# Reading an interface round by round: a minibinder on a TonB C-terminal domain

The target is a TonB C-terminal domain-containing protein from Myxococcota; the sequence shown may be one domain of it. Domains of this family typically help pass energy from the inner membrane to transporters in the outer membrane.

Target sequence: MRARQCLCAAGLVLLAGCAHGSSSSAKASARQAVVEAKLPELQSCWSELPADQRTRAGSLLFAVDIRRNGAVDWVTLEVDELGVPALSACAVRRIKRWRFPEDRRQTIQFGVGFAP

The binder is a 73-residue minibinder.

Starting binder sequence: MSISLRWKRLPGSGPWVVFVELPDPSEPIEEEAVERAFRRIERSFPDPRERRFARRVLRVALRRYRRRRRRLQ

Predicted complex (target, then binder):
Amino acid sequence: MRARQCLCAAGLVLLAGCAHGSSSSAKASARQAVVEAKLPELQSCWSELPADQRTRAGSLLFAVDIRRNGAVDWVTLEVDELGVPALSACAVRRIKRWRFPEDRRQTIQFGVGFAP
Amino acid sequence: MSISLRWKRLPGSGPWVVFVELPDPSEPIEEEAVERAFRRIERSFPDPRERRFARRVLRVALRRYRRRRRRLQ
Repeated sequence: MRARQCLCAAGLVLLAGCAHGSSSSAKASARQAVVEAKLPELQSCWSELPADQRTRAGSLLFAVDIRRNGAVDWVTLEVDELGVPALSACAVRRIKRWRFPEDRRQTIQFGVGFAP
Repeated sequence: MSISLRWKRLPGSGPWVVFVELPDPSEPIEEEAVERAFRRIERSFPDPRERRFARRVLRVALRRYRRRRRRLQ
């Protein structure tokens, strides 16, 4: 029952009650939406590189520590397939300014792929 | 107790993103949930490079989660 707290009396809640942690899943979706909305900032970091530094496809993996108030506390670059310091420095500067919905302190991970 | 795994590709030649969230370290993750998440990656990324990177994102997230769980002991 706990994982199925969406068995509402009225069925019109659609039993689409999320299987488990529905408020947790909605919060994760909201955090993903922030990252998706801000992807153009990361694309700008890429497109502003000199052309000779944009010749390979590759991905960066970030871990982002988020404070209770939604501010970014710290950004860790866990994987850097491209090895272009200007790109990663730009991306970290941008991510540090992002704001997430208020929630408990937590860390998220996301990877961003770039291509020439 | 569930793993959130999501991804999106922007139109055209724009960037793509894969996003992983794990539960709080105080909450256990069932091994079956981990297996389901990896199977979902195998089904969802036909490009081998993207699939390999998505696996890497999940593995890194799991490593951080497990390290933090050990600190709670």

The site has three parts. A helical face, from target G21 to Q43, mixes small residues, the charged R31 and E36, and greasy V35 and L39. Next to it runs a strand, target Q106 to F114, whose backbone is open to pairing. Beyond that lie target strands carrying S59, L61, E78 and V79. In the starting model, the binder's second strand (P15 to E21) pairs with target G113, G111 and Q109, its first strand (S4 to L10) faces the target helices, and its second helix (F53 to R68) covers the far strands.

Everything here is computed, not measured: a structure prediction model supplies the poses, and its view of the interface is the basis for judging each replacement. Each round starts from the current lead, which changes only when a variant is predicted to improve on it.

## Round 1: E21H/D24A

Both replacements remove an acid from the binder. E21 touches target A28 and I108 and forms a salt bridge with target R31; D24 forms one with target R104.

Predicted engagement of the target by the E21H/D24A variant wanes, so the starting design remains the current lead. H21 keeps only A28, and A24 has no steady contact. V20 also loses its backbone pairing with target Q109. Losing two acids that face arginines is a plausible cause, though the pair cannot be separated here.

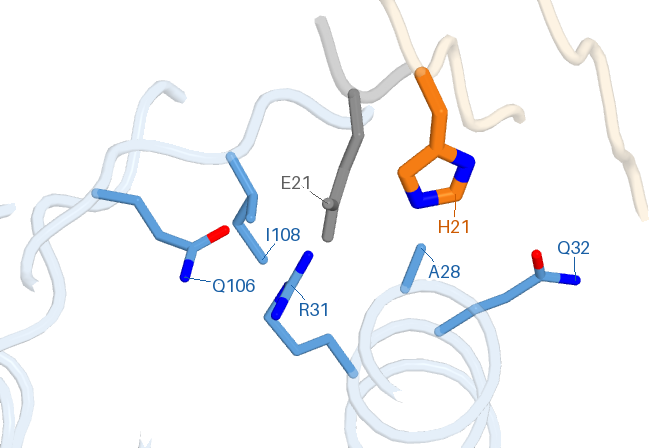
E21H on the binder, with the old side chain in gray, the new one in orange and target residues A28, R31, Q32, Q106 and I108 in blue. Throughout, dashed lines are the polar contacts of just the one model drawn; the text counts only contacts that most of the models share.

## Round 2: L10R/E21H/R64H

L10 rests on target L39. E21 has the contacts just described, and R64 lies against target A63 while bridging to target E78.

In this binder, L10R/E21H/R64H is predicted to reduce binding by a wide margin, and the starting design stays in the lead. R10 finds no steady partner, H21 again keeps only A28, and H64 holds E78 through a hydrogen bond. A charged side chain suits greasy L39 poorly, which may contribute, but three replacements share the result.

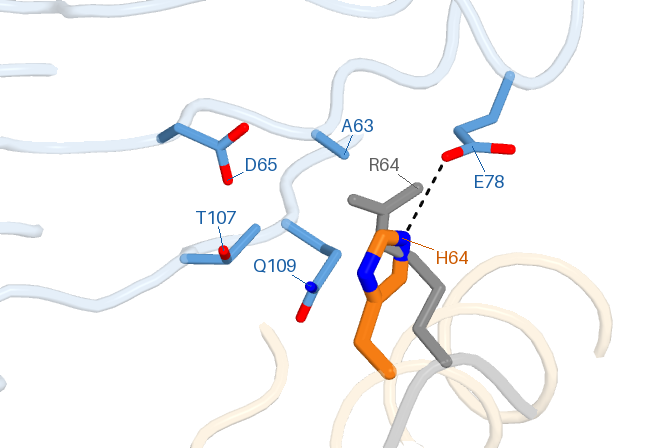
R64H on the binder, drawn with target residues A63, D65, E78, T107 and Q109.

## Round 3: S4Y/V60H

S4 sits on the first strand without a steady target contact. V60, on the second helix, touches target L61 and E78.

The model says S4Y/V60H strengthens the interface with the target, a plain predicted gain, and this variant becomes the current lead. Y4 now lies against target A28, S29 and Q32 and hydrogen-bonds to Q32. H60 touches L61 and V79, and nearby R56 gains a salt bridge with target E81, while R6 loses its hydrogen bond to Q32. The new tyrosine contacts are a likely contributor, but neither replacement is tested alone.

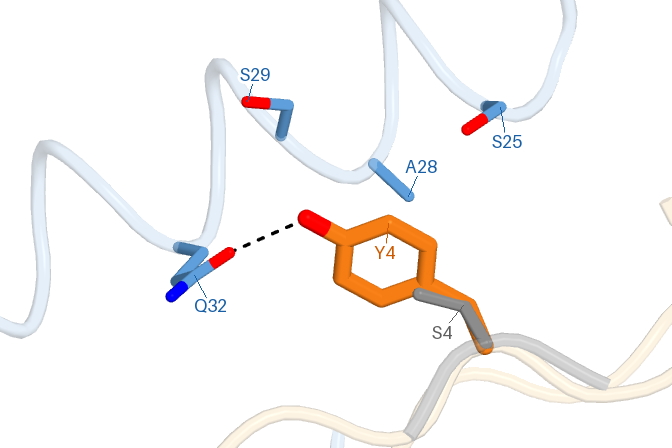
S4Y on the binder, drawn with target residues S25, A28, S29 and Q32.

## Round 4: Y4S/G14E/H60R

Y4 holds the helix contacts it has just gained, G14 only grazes target Q43, and H60 touches target L61 and V79.

Predicted affinity after Y4S/G14E/H60R stands far below that of the current lead, which is kept. S4 loses every steady contact. E14 makes only slight contact with Q43 and A115, while R60 keeps L61 and adds a salt bridge with E78. That bridge evidently does not offset the rest; the lost tyrosine surface is one likely reason.

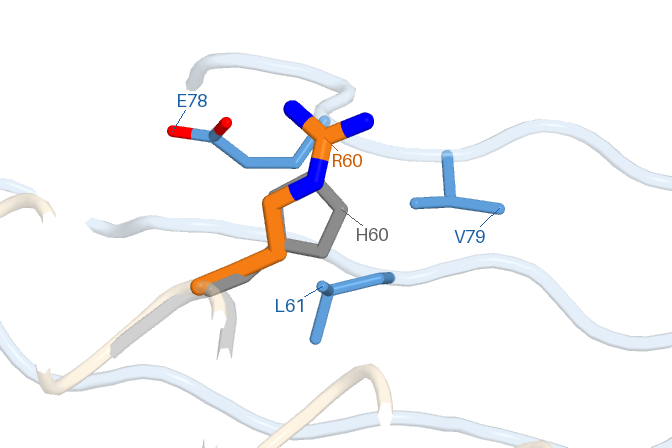
H60R on the binder, drawn with target residues L61, E78 and V79.

## Round 5: W16F/V17L/S26D

W16 pairs through its backbone with target G113 and also rests on it. V17 touches target L39 and F110, and S26 is free of the target.

With W16F/V17L/S26D installed, the binder is predicted to prove an equivalent one, so the lead does not change. F16 keeps the backbone pairing, L17 adds target V35 to its contacts, and D26 stays free. F53 gives up L61 and E81. The replacements at 16 and 17 preserve aromatic and greasy character respectively, which probably explains the tolerance.

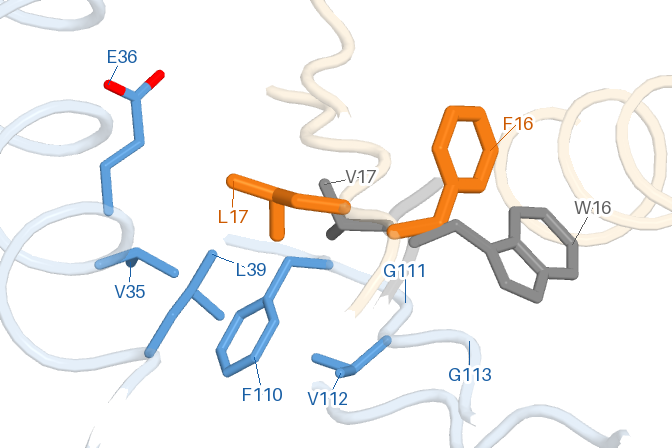
V17L and W16F on the binder, drawn with target residues V35, E36, L39, F110, G111, V112 and G113.

## Round 6: W7Y/D24P

W7 makes no steady target contact. D24 touches target R104 and bridges to it.

Predicted engagement of the target by the W7Y/D24P variant persists unchanged, and the S4Y/V60H design still leads. Y7 remains free of the target, and P24 keeps contact with R104 without the charge pairing. F53 gains contacts with target L60 and V79, while R56 loses its bridge to E81. The salt bridge at 24 therefore looks dispensable in this setting.

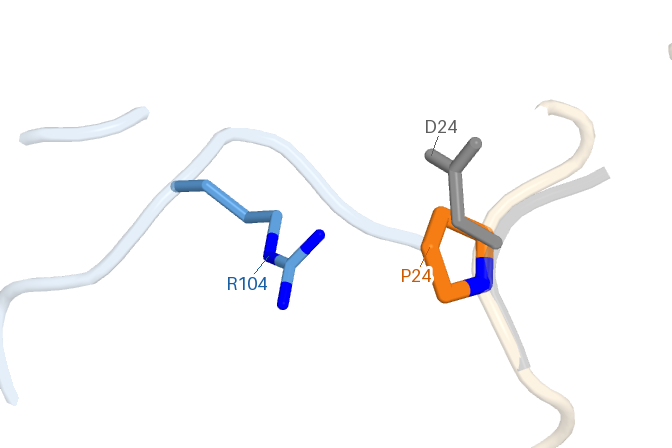
D24P on the binder, drawn with target residue R104.

## Round 7: K8E/E21Y

K8 rests on target E36 and forms a salt bridge with it. E21 bridges to target R31 and touches A28 and I108.

In this binder, K8E/E21Y is predicted to reduce binding strongly; the lead is unchanged. E8 now places a negative charge near the negative E36, and Y21 touches R31 and I108 but has no salt bridge. F19 also loses R31. Charge repulsion at position 8 is a reasonable suspect, though the round cannot separate it from the change at 21.

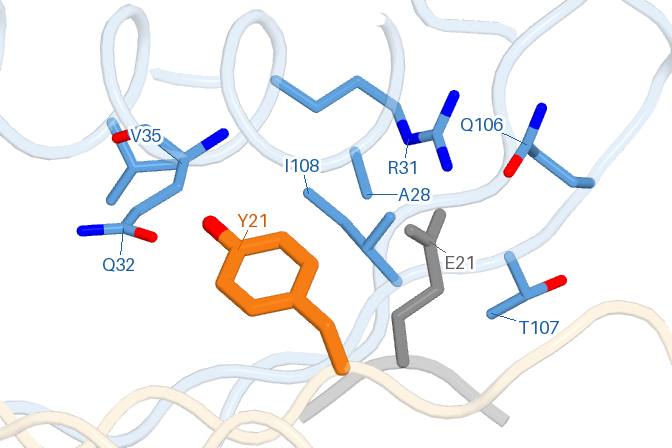
E21Y on the binder, drawn with target residues A28, R31, Q32, V35, Q106, T107 and I108.

## Round 8: E21Q/D24A/F53H

E21 and D24 bridge to target R31 and R104. F53, on the second helix, covers target S59, L61, E81 and G111.

The model says E21Q/D24A/F53H leaves the interface with the target intact, and the lead stays put. Q21 hydrogen-bonds to R31 and Q106 and still touches I108. A24 has no steady contact, and H53 keeps S59 and G111. Glutamine is uncharged but polar, and its hydrogen bonds may stand in for the lost salt bridge at 21.

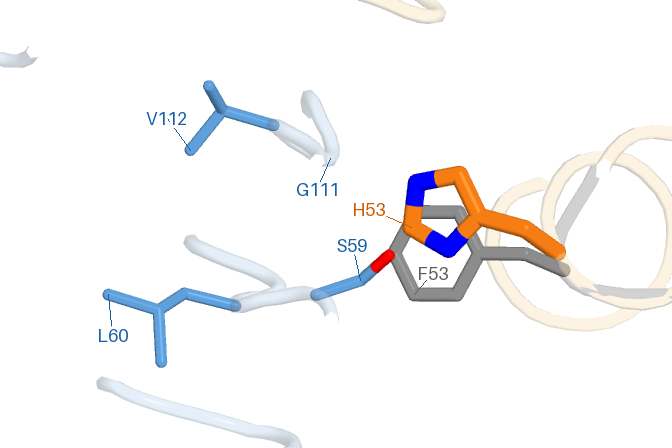
F53H, with the old binder laid onto the new pose and target residues S59, L60, G111 and V112 drawn.

## Round 9: P15N/E21V/D24W

P15 touches target Q43 and F114. E21 and D24 hold their salt bridges to R31 and R104.

Predicted affinity after P15N/E21V/D24W stands far below that of the current lead, which carries on. N15 gains hydrogen bonds to Q43 and to the backbone of target A115. V21 keeps A28 and I108 but has no partner for R31's charge, while W24 spreads over R104, R105 and Q106. Losing the polar group at 21 may matter, but the contacts alone do not account for so large a predicted drop.

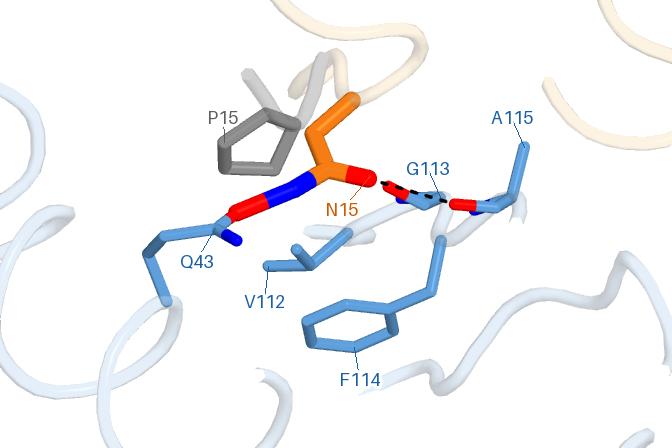
P15N on the binder, drawn with target residues Q43, V112, G113, F114 and A115.

## Round 10: R56A/R68K

R56 touches target V79 and bridges to E81. R68 bridges to target D65 and hydrogen-bonds to T107.

With R56A/R68K installed, the binder is predicted to prove equivalent, and the lead holds. A56 only brushes L61, and K68 keeps T107 but not the bridge to D65. These outer salt bridges seem to add little to the predicted interface.

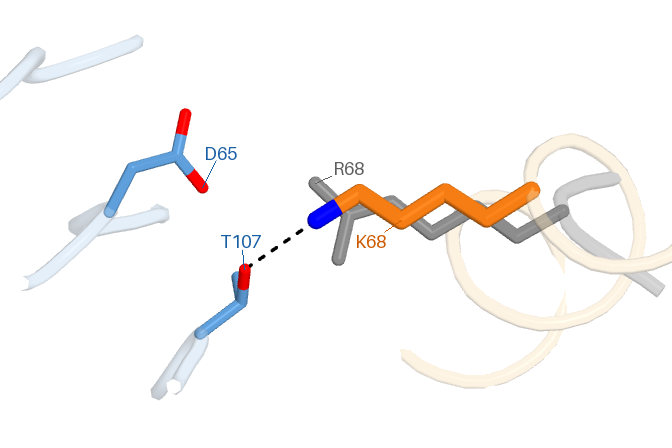
R68K on the binder, drawn with target residues D65 and T107.

## Round 11: Y4H/G14H/F19T

Y4 covers target A28, S29 and Q32; G14 grazes Q43; and F19 lies across target R31, Q32, V35 and I108.

Predicted engagement of the target by the Y4H/G14H/F19T variant wanes plainly, so the lead is retained. H4 touches S25 and A28, with its backbone hydrogen-bonded to Q32, and H14 reaches A115. T19 also bonds to Q32 through its backbone and touches I108 and F110, but gives up R31 and V35. R6 takes over the salt bridge to E36 from K8. With gains and losses mixed, the contacts do not single out a cause.

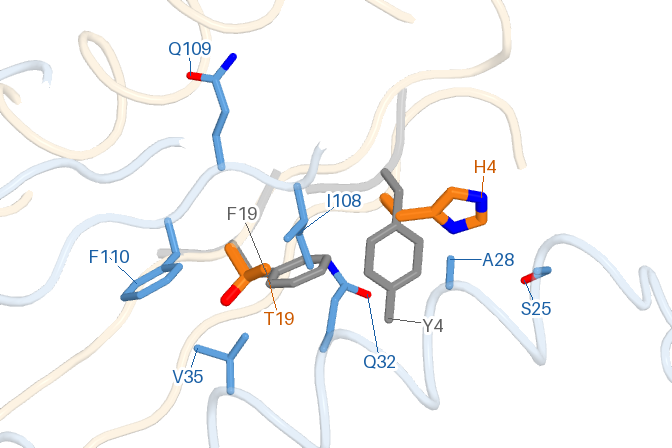
F19T and Y4H on the binder, drawn with target residues S25, A28, Q32, V35, I108, Q109 and F110.

## Round 12: V20H/F53H

V20 pairs backbone to backbone with target Q109. F53 covers S59, L61, E81 and G111.

In this binder, V20H/F53H is predicted to reduce binding severely, and the lead is not replaced. H20 still bonds to and touches Q109, but the backbone-to-backbone pairing is gone. H53 reaches S59, G111 and V112. Since F53H was tolerated in round 8 alongside other changes, suspicion falls on V20H, perhaps through the disturbed strand pairing.

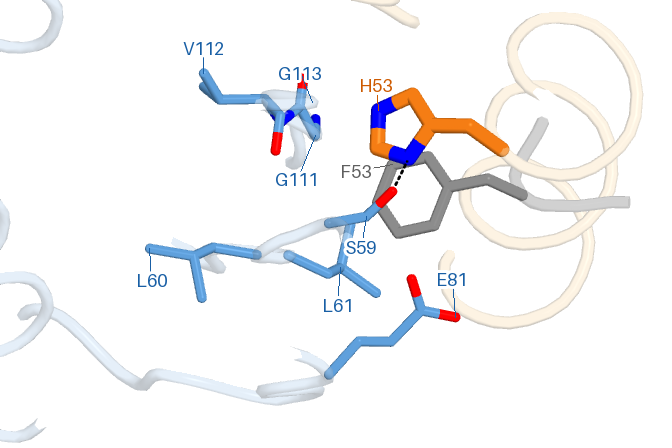
F53H on the binder, drawn with target residues S59, L60, L61, E81, G111, V112 and G113.

## Round 13: R6N/F19Y

R6 rests on target Q32, and F19 spans R31, Q32, V35 and I108.

The model says R6N/F19Y leaves the interface with the target intact, so the lead remains. N6 adds a hydrogen bond to Q32, and Y19 keeps all of F19's contacts while adding F110. Tyrosine retains the aromatic ring, which fits the neutral prediction.

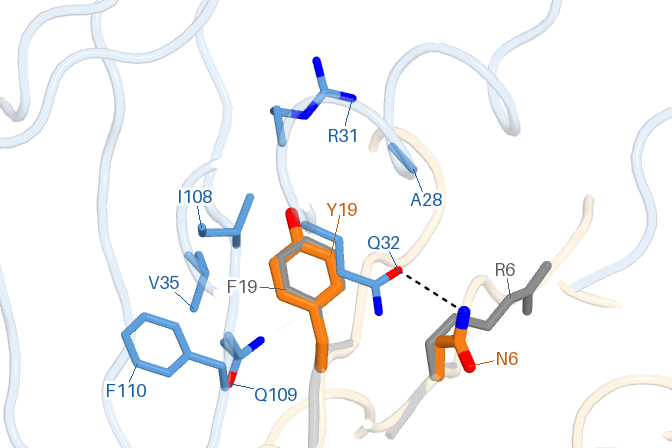
F19Y and R6N on the binder, drawn with target residues A28, R31, Q32, V35, I108, Q109 and F110.

## Round 14: M1L/Y4N/F19S

M1 skims target S24, S25 and A28. Y4 and F19 hold the helix contacts described above.

Predicted affinity after M1L/Y4N/F19S stands level with that of the current lead, which is kept. L1 loses its slight contacts. N4 hydrogen-bonds to S25, touches A28 and bonds to Q32 through its backbone; S19 bonds to Q32 through both backbone and side chain, and touches F110. These polar contacts may compensate for the lost aromatic surface, so neither ring appears strictly required.

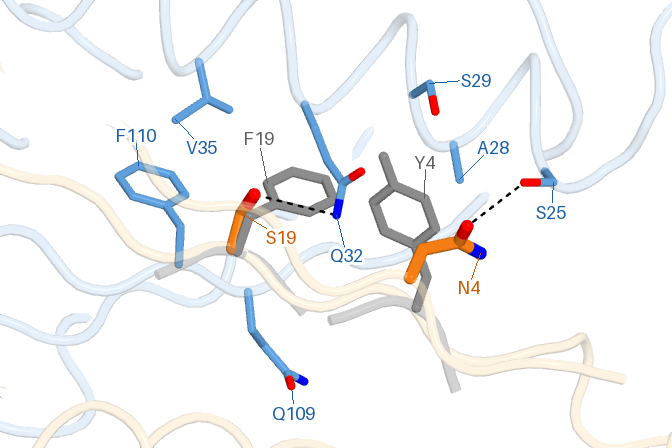
F19S and Y4N on the binder, drawn with target residues S25, A28, S29, Q32, V35, Q109 and F110.

## Round 15: Y4S/W16G

Y4 covers A28, S29 and Q32, and W16 both pairs with and rests on target G113.

With Y4S/W16G installed, the binder is predicted to prove much inferior, and the lead stands. S4 again has no steady contact. G16 keeps the backbone pairing but has no side chain to lay on the target, and P15 loses F114. The loss of two bulky side chains is the likely reason, in unknown proportion.

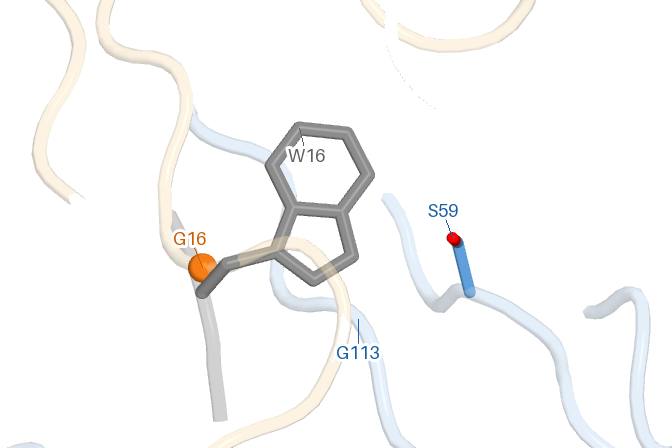
W16G on the binder, drawn with target residues S59 and G113.

## Round 16: L10Y/S13T/P15M

L10 touches target L39, S13 grazes Q43, and P15 touches Q43 and F114.

Predicted engagement of the target by the L10Y/S13T/P15M variant intensifies plainly. These three replacements join S4Y and V60H in the new current lead. Y10 keeps L39, T13 makes firmer contact with Q43, and M15 reaches L39 as well as Q43 and F114. F53 gains L60 and V79, while K8 no longer rests on E36 and R56 loses E81. Added apolar contact around L39 probably helps, but the three are not separated.

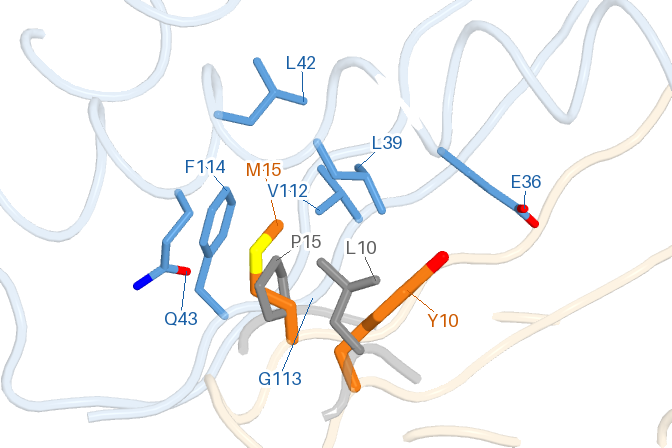
P15M and L10Y on the binder, drawn with target residues E36, L39, L42, Q43, V112, G113 and F114.

## Round 17: V17L/D24P/R68A

V17 touches L39 and F110, D24 bridges to R104, and R68 bridges to D65 and hydrogen-bonds to T107.

In this binder, V17L/D24P/R68A is not predicted to alter binding, so the five-replacement lead is kept. L17 adds V35, P24 just meets R104, and A68 has no steady contact. W16 gains a hydrogen bond to target S59. Leucine keeps position 17 greasy, consistent with its tolerance.

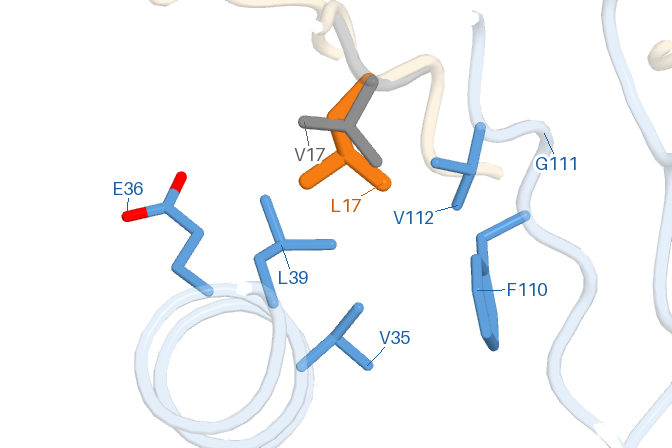
V17L on the binder, drawn with target residues V35, E36, L39, F110, G111 and V112.

## Round 18: V17L/D24P

This is the previous pair with R68 left in place, so V17 and D24 start from the same contacts.

The model says V17L/D24P leaves the interface with the target intact, and the lead is unchanged. The new contacts at 17 and 24 match those of round 17. As the two variants differ only at 68, the comparison suggests that R68's polar contacts contribute little to the prediction.

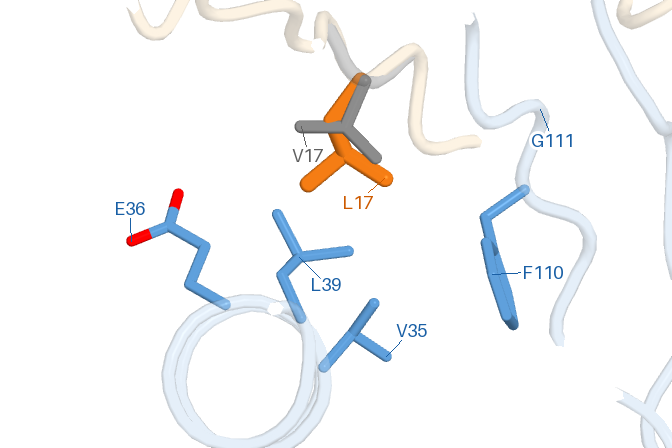
V17L on the binder, drawn with target residues V35, E36, L39, F110 and G111.

## Round 19: D24P/I29V/R56T

D24 bridges to R104, I29 is free of the target, and R56 touches V79.

Predicted affinity after D24P/I29V/R56T stands level with that of the current lead, which is retained. P24 still touches R104, V29 remains free, and T56 only skims L61 and V79. H60 loses E78. The replaced side chains had few contacts to lose, which fits the result.

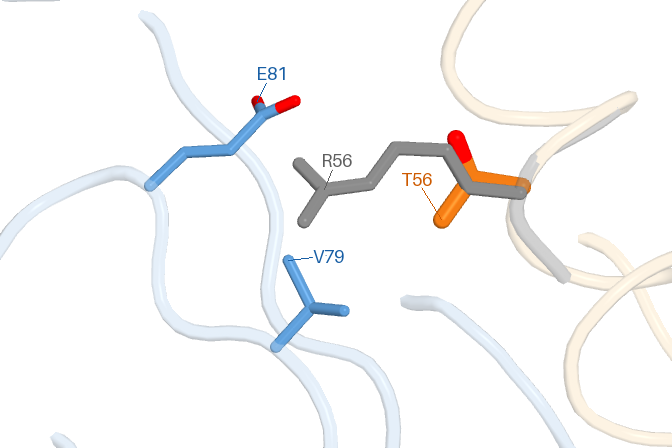
R56T on the binder, drawn with target residues V79 and E81.

## The final design

The overall best is the lead from round 16, carrying S4Y, L10Y, S13T, P15M and V60H. It is predicted to be far better than the starting design, with a confidently modelled interface; whether it binds in reality is unknown.

Final binder sequence: MSIYLRWKRYPGTGMWVVFVELPDPSEPIEEEAVERAFRRIERSFPDPRERRFARRVLRHALRRYRRRRRRLQ

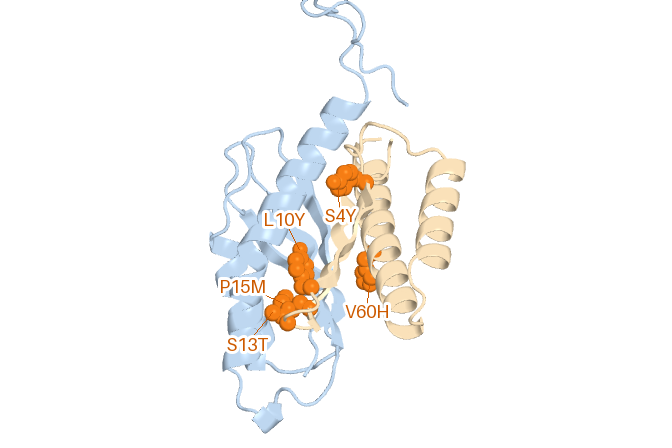
The whole final complex, with the target in pale blue, the binder in pale orange and the side chains that differ from the start as orange spheres.

## What this target wants from a binder

The predictions favor a strand laid along target Q109 to G113. Binder W16, V18 and V20 supply the backbone pairing. Position 16 accepts tryptophan or phenylalanine, while glycine appears only in a much weaker pair. Position 17 takes valine or leucine against L39 and F110. Histidine at 20 is best avoided, though its evidence comes from a double replacement.

Against the helical face, position 4 should keep real contact with A28 and Q32. Tyrosine does so in the lead and asparagine is tolerated, whereas serine, left without contact, accompanies two large predicted losses. Position 19 is more permissive: tyrosine and even serine hold level in combination. Around L39 and Q43, tyrosine at 10 and methionine at 15 belong to the favored set, while arginine at 10 appears in a far weaker one.

Charge matters near R31 and E36. Position 21 favors glutamate, with glutamine a workable polar substitute; histidine, tyrosine and valine all appear in weaker variants. An acid at 8 risks repulsion with E36. By contrast, the salt bridges from 24, 56 and 68 look optional, since proline at 24 and small residues at 56 and 68 leave the prediction level.

On the second helix, phenylalanine at 53 covers the most surface, though histidine can be tolerated. Histidine at 60 belongs to the best design, but its own share is unresolved. Overall, the predictions favor keeping the strand pairing, filling the surface around A28, Q32 and L39, and matching charge at R31 before adding salt bridges at the rim.